# A nanobody against an Alicyclobacillus DUF1934 protein

A site that mixes aromatic rings and methionines with charged side chains poses a chemical problem: a binder must cover nonpolar surface while accounting for the polar groups it shields from water. The DUF1934 domain-containing protein from Alicyclobacillus offered such a site, formed mostly by β-strands. All structures and outcomes described here came from computation, and none from experiment.

The target sequence, possibly one domain of the protein: MHTNSGSGNQSMSPDKRTCVLTWVRRTDALQQPETEQISDVVWQQKAGAHYLSYEEPVSDAAGTVRTTLRLEADAITWIRHGVINWTHTFRAGEHHTSHMAMGPQSVSISTTTTSLHVDVGPNGGHATLVYAMQMAGEESDVALELTFEA

The starting nanobody: QVQLVESGGGSVQAGGSLRLSCAASGNISSLFSMGWFRQGPGKEREGVASIYLAFNATYYTDSVKGRFTISQDNAKNTIYLQMNSLKPEDTAMYFCAGGTDPFSLGFGPSNYAYWGRGTQVTVSS

Here is the predicted structure of the unmutated complex.
């Protein structure tokens, strides 16, 4: 009879956990930074990237959105599926245009990323992102700080 | 800069109705979303209803679903909150808020960069 006593580092799915995600947002319009905390975020590591997923209600008539943040060493990608479908990627120095769709309607959103930093450790991570956003012919500057802890 | 001015608050008996208005001025083309928050005595500010302007898509907190309706008039740069079947628990200062960040969704105050001064709603039993 063989005992299956593996030694070493194979714990129960260390690449998939629940965490708390905290946003800190700064814009020229805000006198104080805005902070938001999201509980029950699913943190998953796969193929050298970290994925943070959670659900958000968007519209009573149409339902919810599943939001996934993909964190890579040099990029942050927002992925949304549901009543809103949207994928947008930030990389330092890059201009990126995406389309946010809800049913038959779409809005064009463009960003120019000034700086981006991603640092993920064994129990959580931290990311910073500074960008200029263009929407409807107007530009706004945004600084985001993301922190997540298991 | 965006300025938000609320109106339409007042006193009403339970079961009654009120309609709030919020007029936006300034750099209003930067707005992605608008919404209504409320703050009762000794309570935290909470989200009530929001609208994603380009989509005319709406969201409501559970306690007001079926009773409150958010809407917009794009020609007037104004959103409304129609409040029906009012309860004493709806008594609060109601604030209009405007958001510019399509990456932030939901009712968190951090989704909103611009705030009005508020309008009082009082519902007596």
């Amino acid at each position: 009879m063989h005992t299956n006593s593996g030694s070493g580092n194979q714990s129960m799915s260390p690449d998939k956990r629940t965490c708390v995600l905290t946003w800190v947002r700064r814009t020229d319009a805000l006198q104080q930074p805005e902070t938001e905390q999201i509980s029950d975020v699913v943190w998953q590591q796969k193929a050298g990237a970290h994925y943070l997923s959670y659900e958000e209600p968007v519209s009573d008539a149409a339902g919810t959105v599943r939001t996934t943040l993909r964190l890579e060493a040099d990029a942050i990608t927002w992925i949304r599926h549901g009543v809103i479908n949207w994928t947008h990627t930030f990389r330092a120095g890059e201009h990126h245009t995406s389309h946010m769709a809800m049913g038959p309607q779409s809005v064009s959103i463009s960003t120019t990323t000034t700086s981006l930093h991603v640092d993920v450790g064994p129990n959580g991570g931290h990311a910073t992102l500074v960008y200029a956003m263009q929407m409807a012919g107007e530009e706004s500057d945004v600084a985001l700080e993301l922190t997540f802890e298991a | 800069q965006v300025q938000l001015v609320e109106s339409g608050g007042g006193s009403v008996q339970a079961g009654g109705s009120l309609r709030l208005s919020c007029a936006a001025s300034g750099n209003i083309s930067s707005l992605f979303s608008m919404g209504w928050f409320r703050q009762g005595p000794g309570k935290e500010r909470e989200g009530v209803a929001s609208i994603y302007l380009a989509f005319n898509a709406t969201y409501y907190t559970d306690s007001v679903k079926g009773r409150f309706t958010i809407s917009q008039d794009n020609a007037k740069n104004t959103i409304y909150l129609q409040m029906n079947s009012l309860k004493p628990e709806d008594t609060a200062m109601y604030f209009c808020a405007g958001g510019t960040d399509p990456f932030s969704l939901g009712f968190g105050p951090s989704n909103y960069a611009y705030w009005g001064r508020g309008t009082q709603v009082t519902v007596s039993s």

Numbering runs sequentially along each chain rather than following an antibody scheme. Every edit was made in the nanobody, and each variant was built on and compared with the working design, the best found up to that point.

## The CDR2 edge and the aromatic pocket

In CDR2, p.Ala54Tyr enlarged a residue that only grazed the target's Gln105 and Val107. The predicted effect was neutral, and the edit was not kept. The ring reached target Val107, Met135 and Ala136, but the added contact brought no evident benefit.

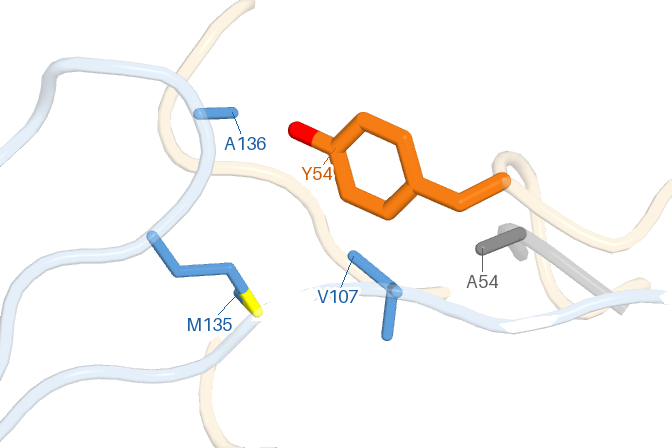
The p.Ala54Tyr edit beside target Val107, Met135 and Ala136, with the old side chain gray, the new one orange and target residues blue. Here and below, any dashes link polar atoms that lie close in one sampled model; the description keeps to bonds found in a majority of the models.

The next variant combined p.Phe32Tyr and p.Phe103Arg. Phe32, in CDR1, rested on target Met100 and Met135. Phe103, in CDR3, sat among target Trp78, Trp86, His88, Phe90 and Tyr131, with a backbone hydrogen bond to Arg80. The pair came out behind in the prediction and was dropped. No reliable pose emerged; either added polar group might have suited its nonpolar surroundings poorly.

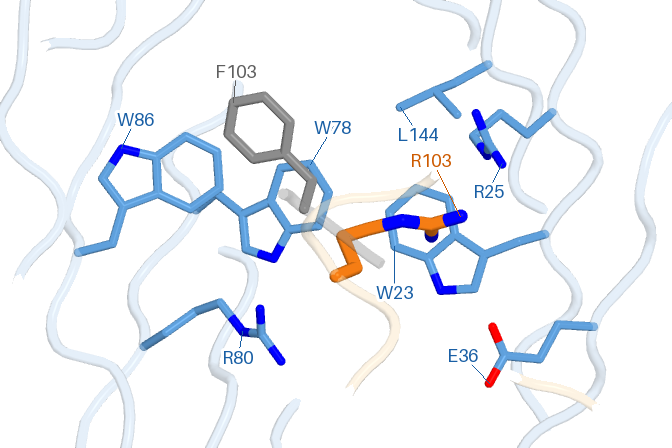
The p.Phe103Arg edit with target Trp23, Trp78, Arg80 and Trp86.

With p.Phe103Leu, the ring in that aromatic pocket became a branched aliphatic group. The predicted effect was positive, and this became the working design. Leucine kept the bond to target Arg80 and most of the packing, exchanging His88 for Trp23. A smaller, more flexible hydrophobe probably fitted the pocket more easily.

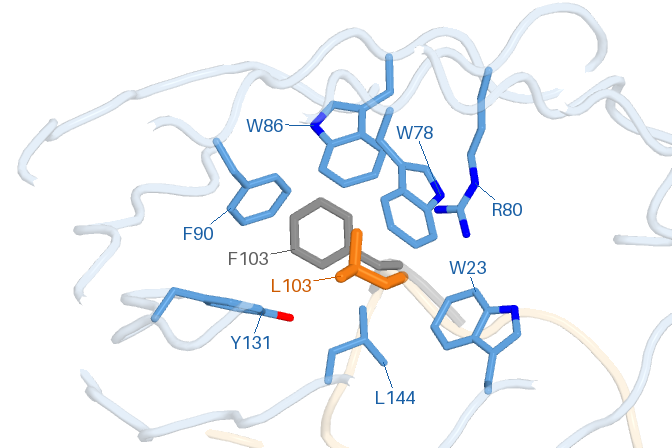
The p.Phe103Leu edit among target Trp23, Trp78, Trp86, Phe90 and Tyr131.

The edit p.Leu103Gly removed the side chain lying against those target rings. It came out far behind in the prediction and was discarded. No dependable pose was found, suggesting that the pocket needed filling and that the backbone bond could not anchor the loop alone.

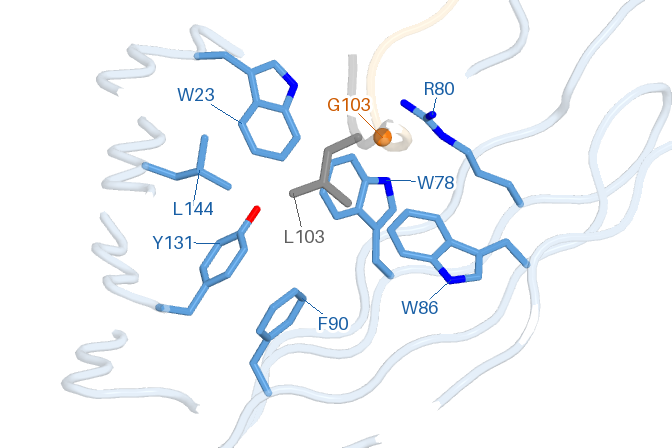
The p.Leu103Gly edit among target Trp23, Trp78, Trp86 and Phe90.

Another variant paired p.Phe32Leu, on the target's methionines, with p.Leu103Asn, in the pocket. The predicted effect was strongly negative, so Leu103 and Phe32 stayed. The complex could not be modelled with confidence. Asparagine approaches leucine in size but is costly to dehydrate, a plausible cause, although the loss of the Phe32 ring may also have mattered.

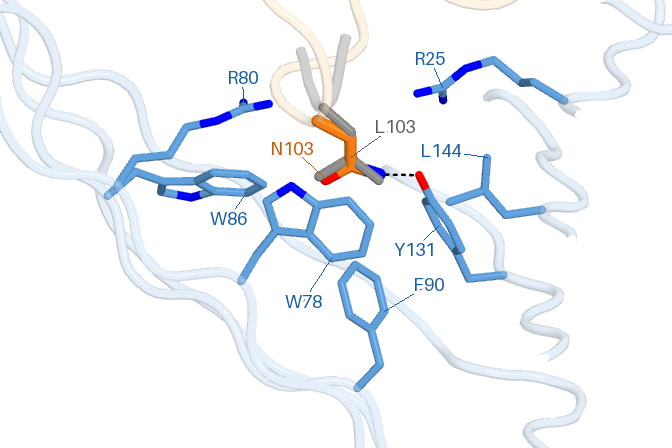
The p.Leu103Asn edit with target Trp78, Trp86, Phe90 and Tyr131.

## The flanks of the pocket

Two CDR3 edits, p.Pro102Leu and p.Leu105Ile, came together. Pro102 lay on target Met100, Ile109 and Met133 and bonded through its backbone to Arg80; Leu105 lay against target Glu56 and Arg80. The variant came out behind in the prediction and was set aside. The pose shifted, Leu102 lacked the contact with target Ile109, and Ile105 met target Val65 and Ile84 instead. Either change of shape could have displaced the loop.

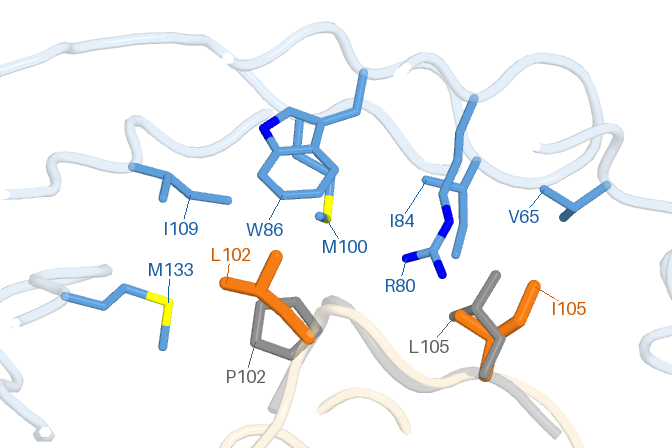
The p.Pro102Leu and p.Leu105Ile edits with target Val65, Arg80, Ile84, Met100, Ile109 and Met133.

The same proline was replaced in p.Pro102Ser, alongside p.Tyr59Met at a CDR2 residue covering target Pro57, Val58 and Ser59. The predicted effect was negative, and neither edit was retained. Ser102 kept only its backbone bond, while Met59 touched only target Val58. Reduced packing at either position could have been responsible.

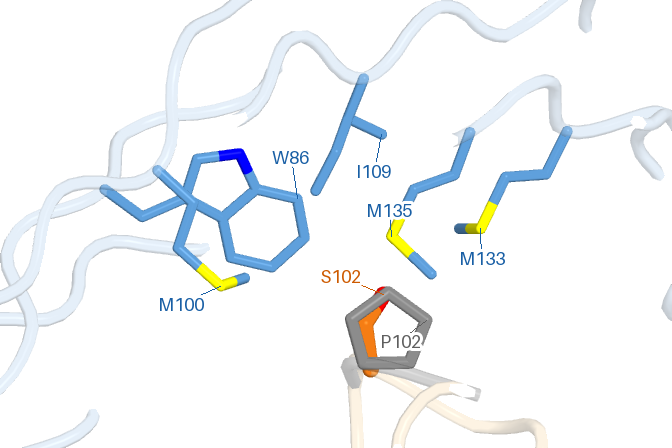
The p.Pro102Ser edit near target Met100, Ile109 and Met133.

## The polar rim

In CDR1, p.Ser29Arg lengthened a residue that barely reached target Met135, Ala136 and Glu138. This variant came out ahead in the prediction and became the working design. The arginine lay against target Glu138, where opposite charges probably helped, although no salt bridge was modelled.

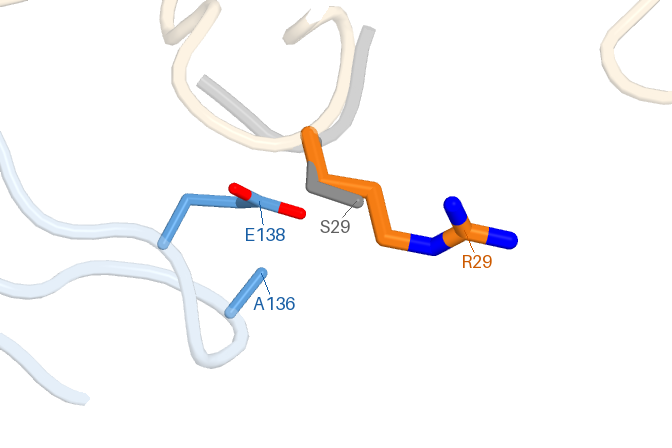
The p.Ser29Arg edit beside target Ala136 and Glu138.

The CDR3 edit p.Asn111His altered a residue in faint contact with target Arg25, Glu34 and Glu36. The prediction was essentially unchanged, and asparagine stayed. Histidine packed against target Glu36 and hydrogen-bonded to it, but the nanobody's Ser110 lost its own bond there, so the exchange may have cancelled out.

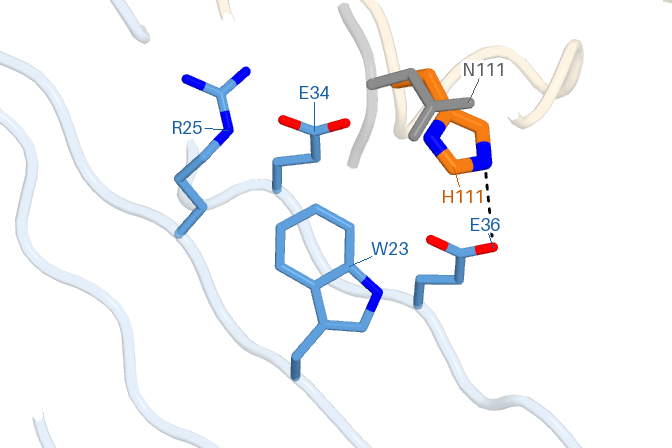
The p.Asn111His edit near target Arg25, Glu34 and Glu36.

With p.Asp101Asn, CDR3 lost a charge that lay against target Arg25 and Met133 and hydrogen-bonded to Tyr131. The predicted effect was positive, and the edit was carried forward. Asn101 packed on target Trp23 and Arg25, while the nanobody's Thr100 and Ser104 gained hydrogen bonds to target Arg25 and Glu36, respectively. A neutral amide was perhaps easier to bury beside the pocket, even though the starting aspartate had formed a salt bridge with Arg25.

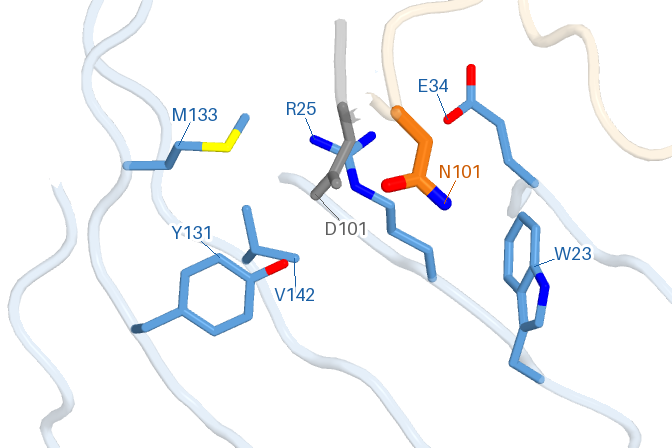
The p.Asp101Asn edit with target Trp23, Arg25, Tyr131 and Met133.

## The methionine patch and the Arg80 region

The edit p.Pro102Ile changed only the proline, which now rested on target Ile109, Met133 and Met135. It came out behind in the prediction and was not adopted. Isoleucine kept those contacts and added target Trp86 and Met100, yet neighbouring Leu103 lost target Phe90. Proline's value may have lain in shaping the loop, consistent with both earlier variants that replaced it.

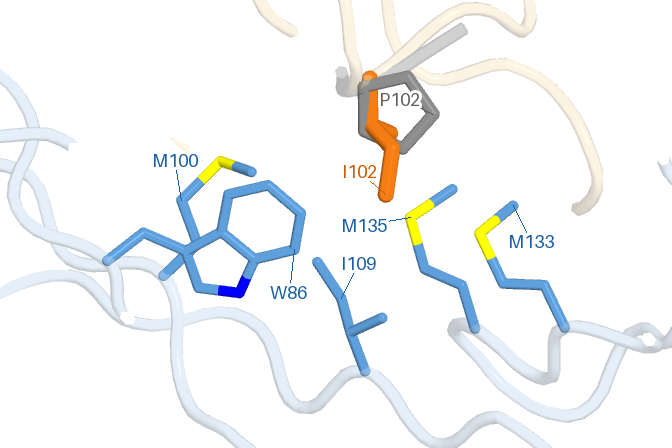
The p.Pro102Ile edit with target Trp86, Met100, Ile109, Met133 and Met135.

In p.Phe32Arg, a charged chain replaced the ring on target Met100 and Met135. The predicted effect was strongly negative, and phenylalanine remained. Arginine merely brushed target Met135, Glu138 and Ser140, and the pose moved. The polarizable methionines probably made better partners for a nonpolar ring.

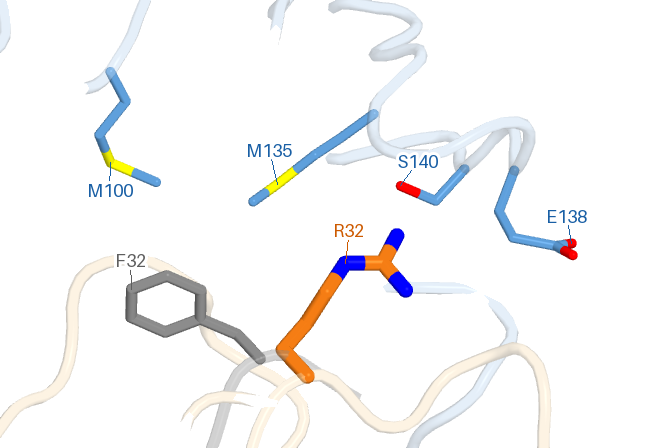
The p.Phe32Arg edit near target Met100, Met135, Glu138 and Ser140.

The edit p.Leu105Phe enlarged a residue that packed on target Glu56, Val65 and Arg80 and bonded through its backbone to Glu56. This variant came out far behind in the prediction and was dropped. The ring met target Arg80, Ile84 and Met102, the Glu56 bond vanished, and CDR2 contacts rearranged. Phenylalanine was probably too bulky for leucine's place.

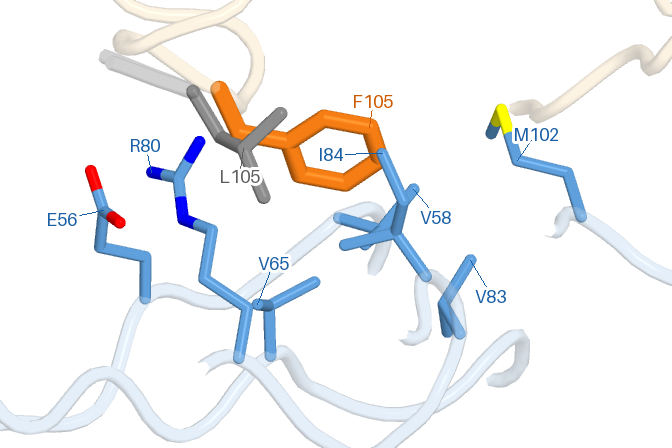
The p.Leu105Phe edit with target Glu56, Val65, Arg80, Ile84 and Met102.

## The pocket and its acidic borders

One variant joined p.Arg29Gly to p.Leu103Phe. Arg29 lay on target Glu138 and hydrogen-bonded to the Ala136 backbone, while Leu103 touched target Trp78, Trp86 and Phe90. The predicted effect was strongly negative, leaving the working design as it was. Glycine scarcely reached Glu138, whereas phenylalanine kept leucine's contacts. Both edits removed residues favored earlier, so the loss could not be assigned to either.

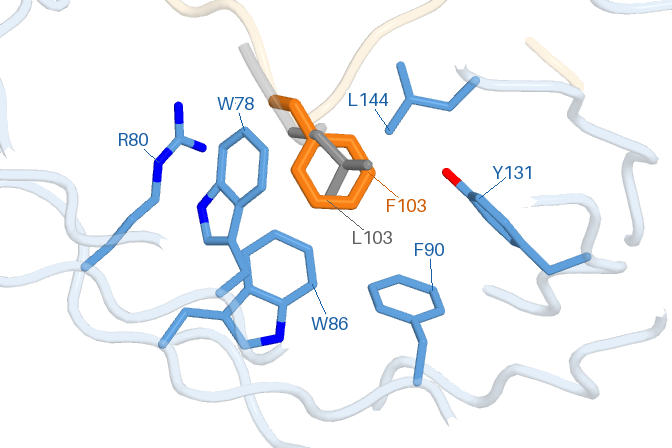
The p.Leu103Phe edit among target Trp78, Trp86, Phe90 and Tyr131.

Next, p.Tyr52Phe removed a hydroxyl from a CDR2 ring on target Val58, and p.Ser104Arg replaced a CDR3 residue that touched target Trp23 and hydrogen-bonded to Glu36. The pair came out ahead in the prediction, and both were kept. Phe52 stayed on Val58, while Arg104 packed on target Trp23, Glu36 and Ile38 and formed salt bridges with Glu36 and Glu56. These bridges offered the likelier explanation, but neither edit was tested alone.

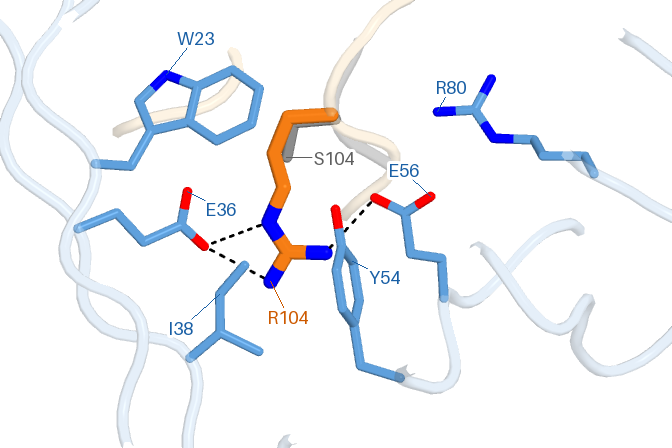
The p.Ser104Arg edit with target Trp23, Glu36, Ile38 and Glu56.

Finally, p.Leu105Glu introduced an acid where leucine lay against target Glu56 and Arg80. The predicted effect was strongly negative, and leucine stayed. Glutamate formed a salt bridge with target Arg80 and touched Val65 and Ile84, but the backbone bond to Glu56 disappeared and the pose shifted. Every variant at this position lost contact with Glu56, suggesting that leucine's particular shape mattered.

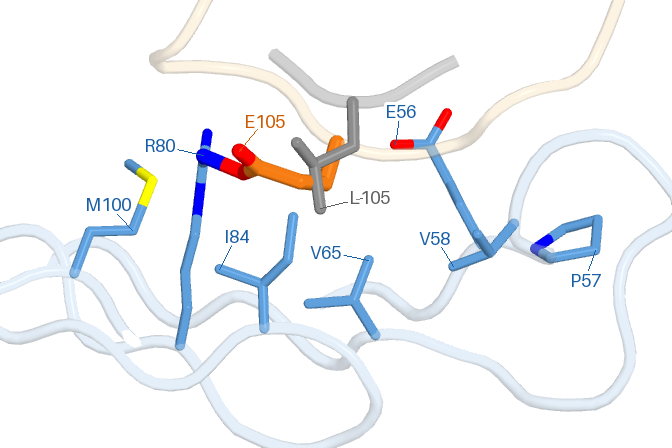
The p.Leu105Glu edit with target Glu56, Val65, Arg80 and Ile84.

## The whole interface

The best design carried p.Ser29Arg, p.Tyr52Phe, p.Asp101Asn, p.Phe103Leu and p.Ser104Arg. It came out far ahead of the starting nanobody in the prediction, with a confidently modelled interface.

Its sequence: QVQLVESGGGSVQAGGSLRLSCAASGNIRSLFSMGWFRQGPGKEREGVASIFLAFNATYYTDSVKGRFTISQDNAKNTIYLQMNSLKPEDTAMYFCAGGTNPLRLGFGPSNYAYWGRGTQVTVSS

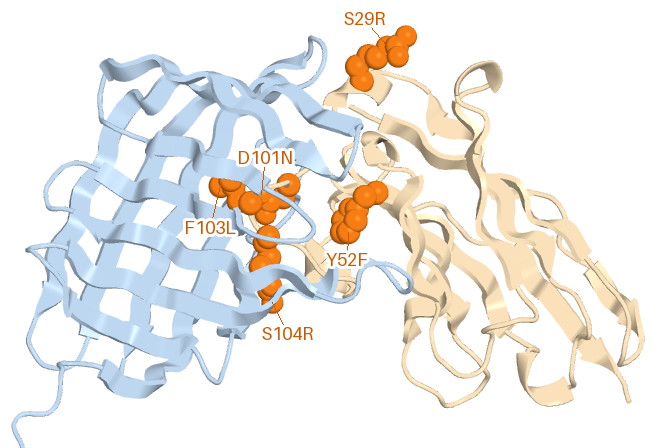
The whole final complex, with the target pale blue, the nanobody pale orange and side chains that differ from the start as orange spheres.

The predictions favored an interface centred on CDR3: leucine at 103 in the target's aromatic pocket, proline at 102 and leucine at 105, with backbone bonds to target Arg80 and Glu56. Nanobody Phe32 covered the methionine patch, supported by Phe55, which was never varied, around target Met100 to Val107. At the rim, they favored neutral asparagine at 101, arginine at 29 near target Glu138 and, tested only together with Phe52, arginine at 104 between target Glu36 and Glu56.

They disfavored an empty pocket, and probably a polar residue within it, along with charge at 32, replacement of Pro102, and an aromatic or acidic residue at 105. Extra contacts, even a new salt bridge, brought no predicted benefit when the central loop lost its fit.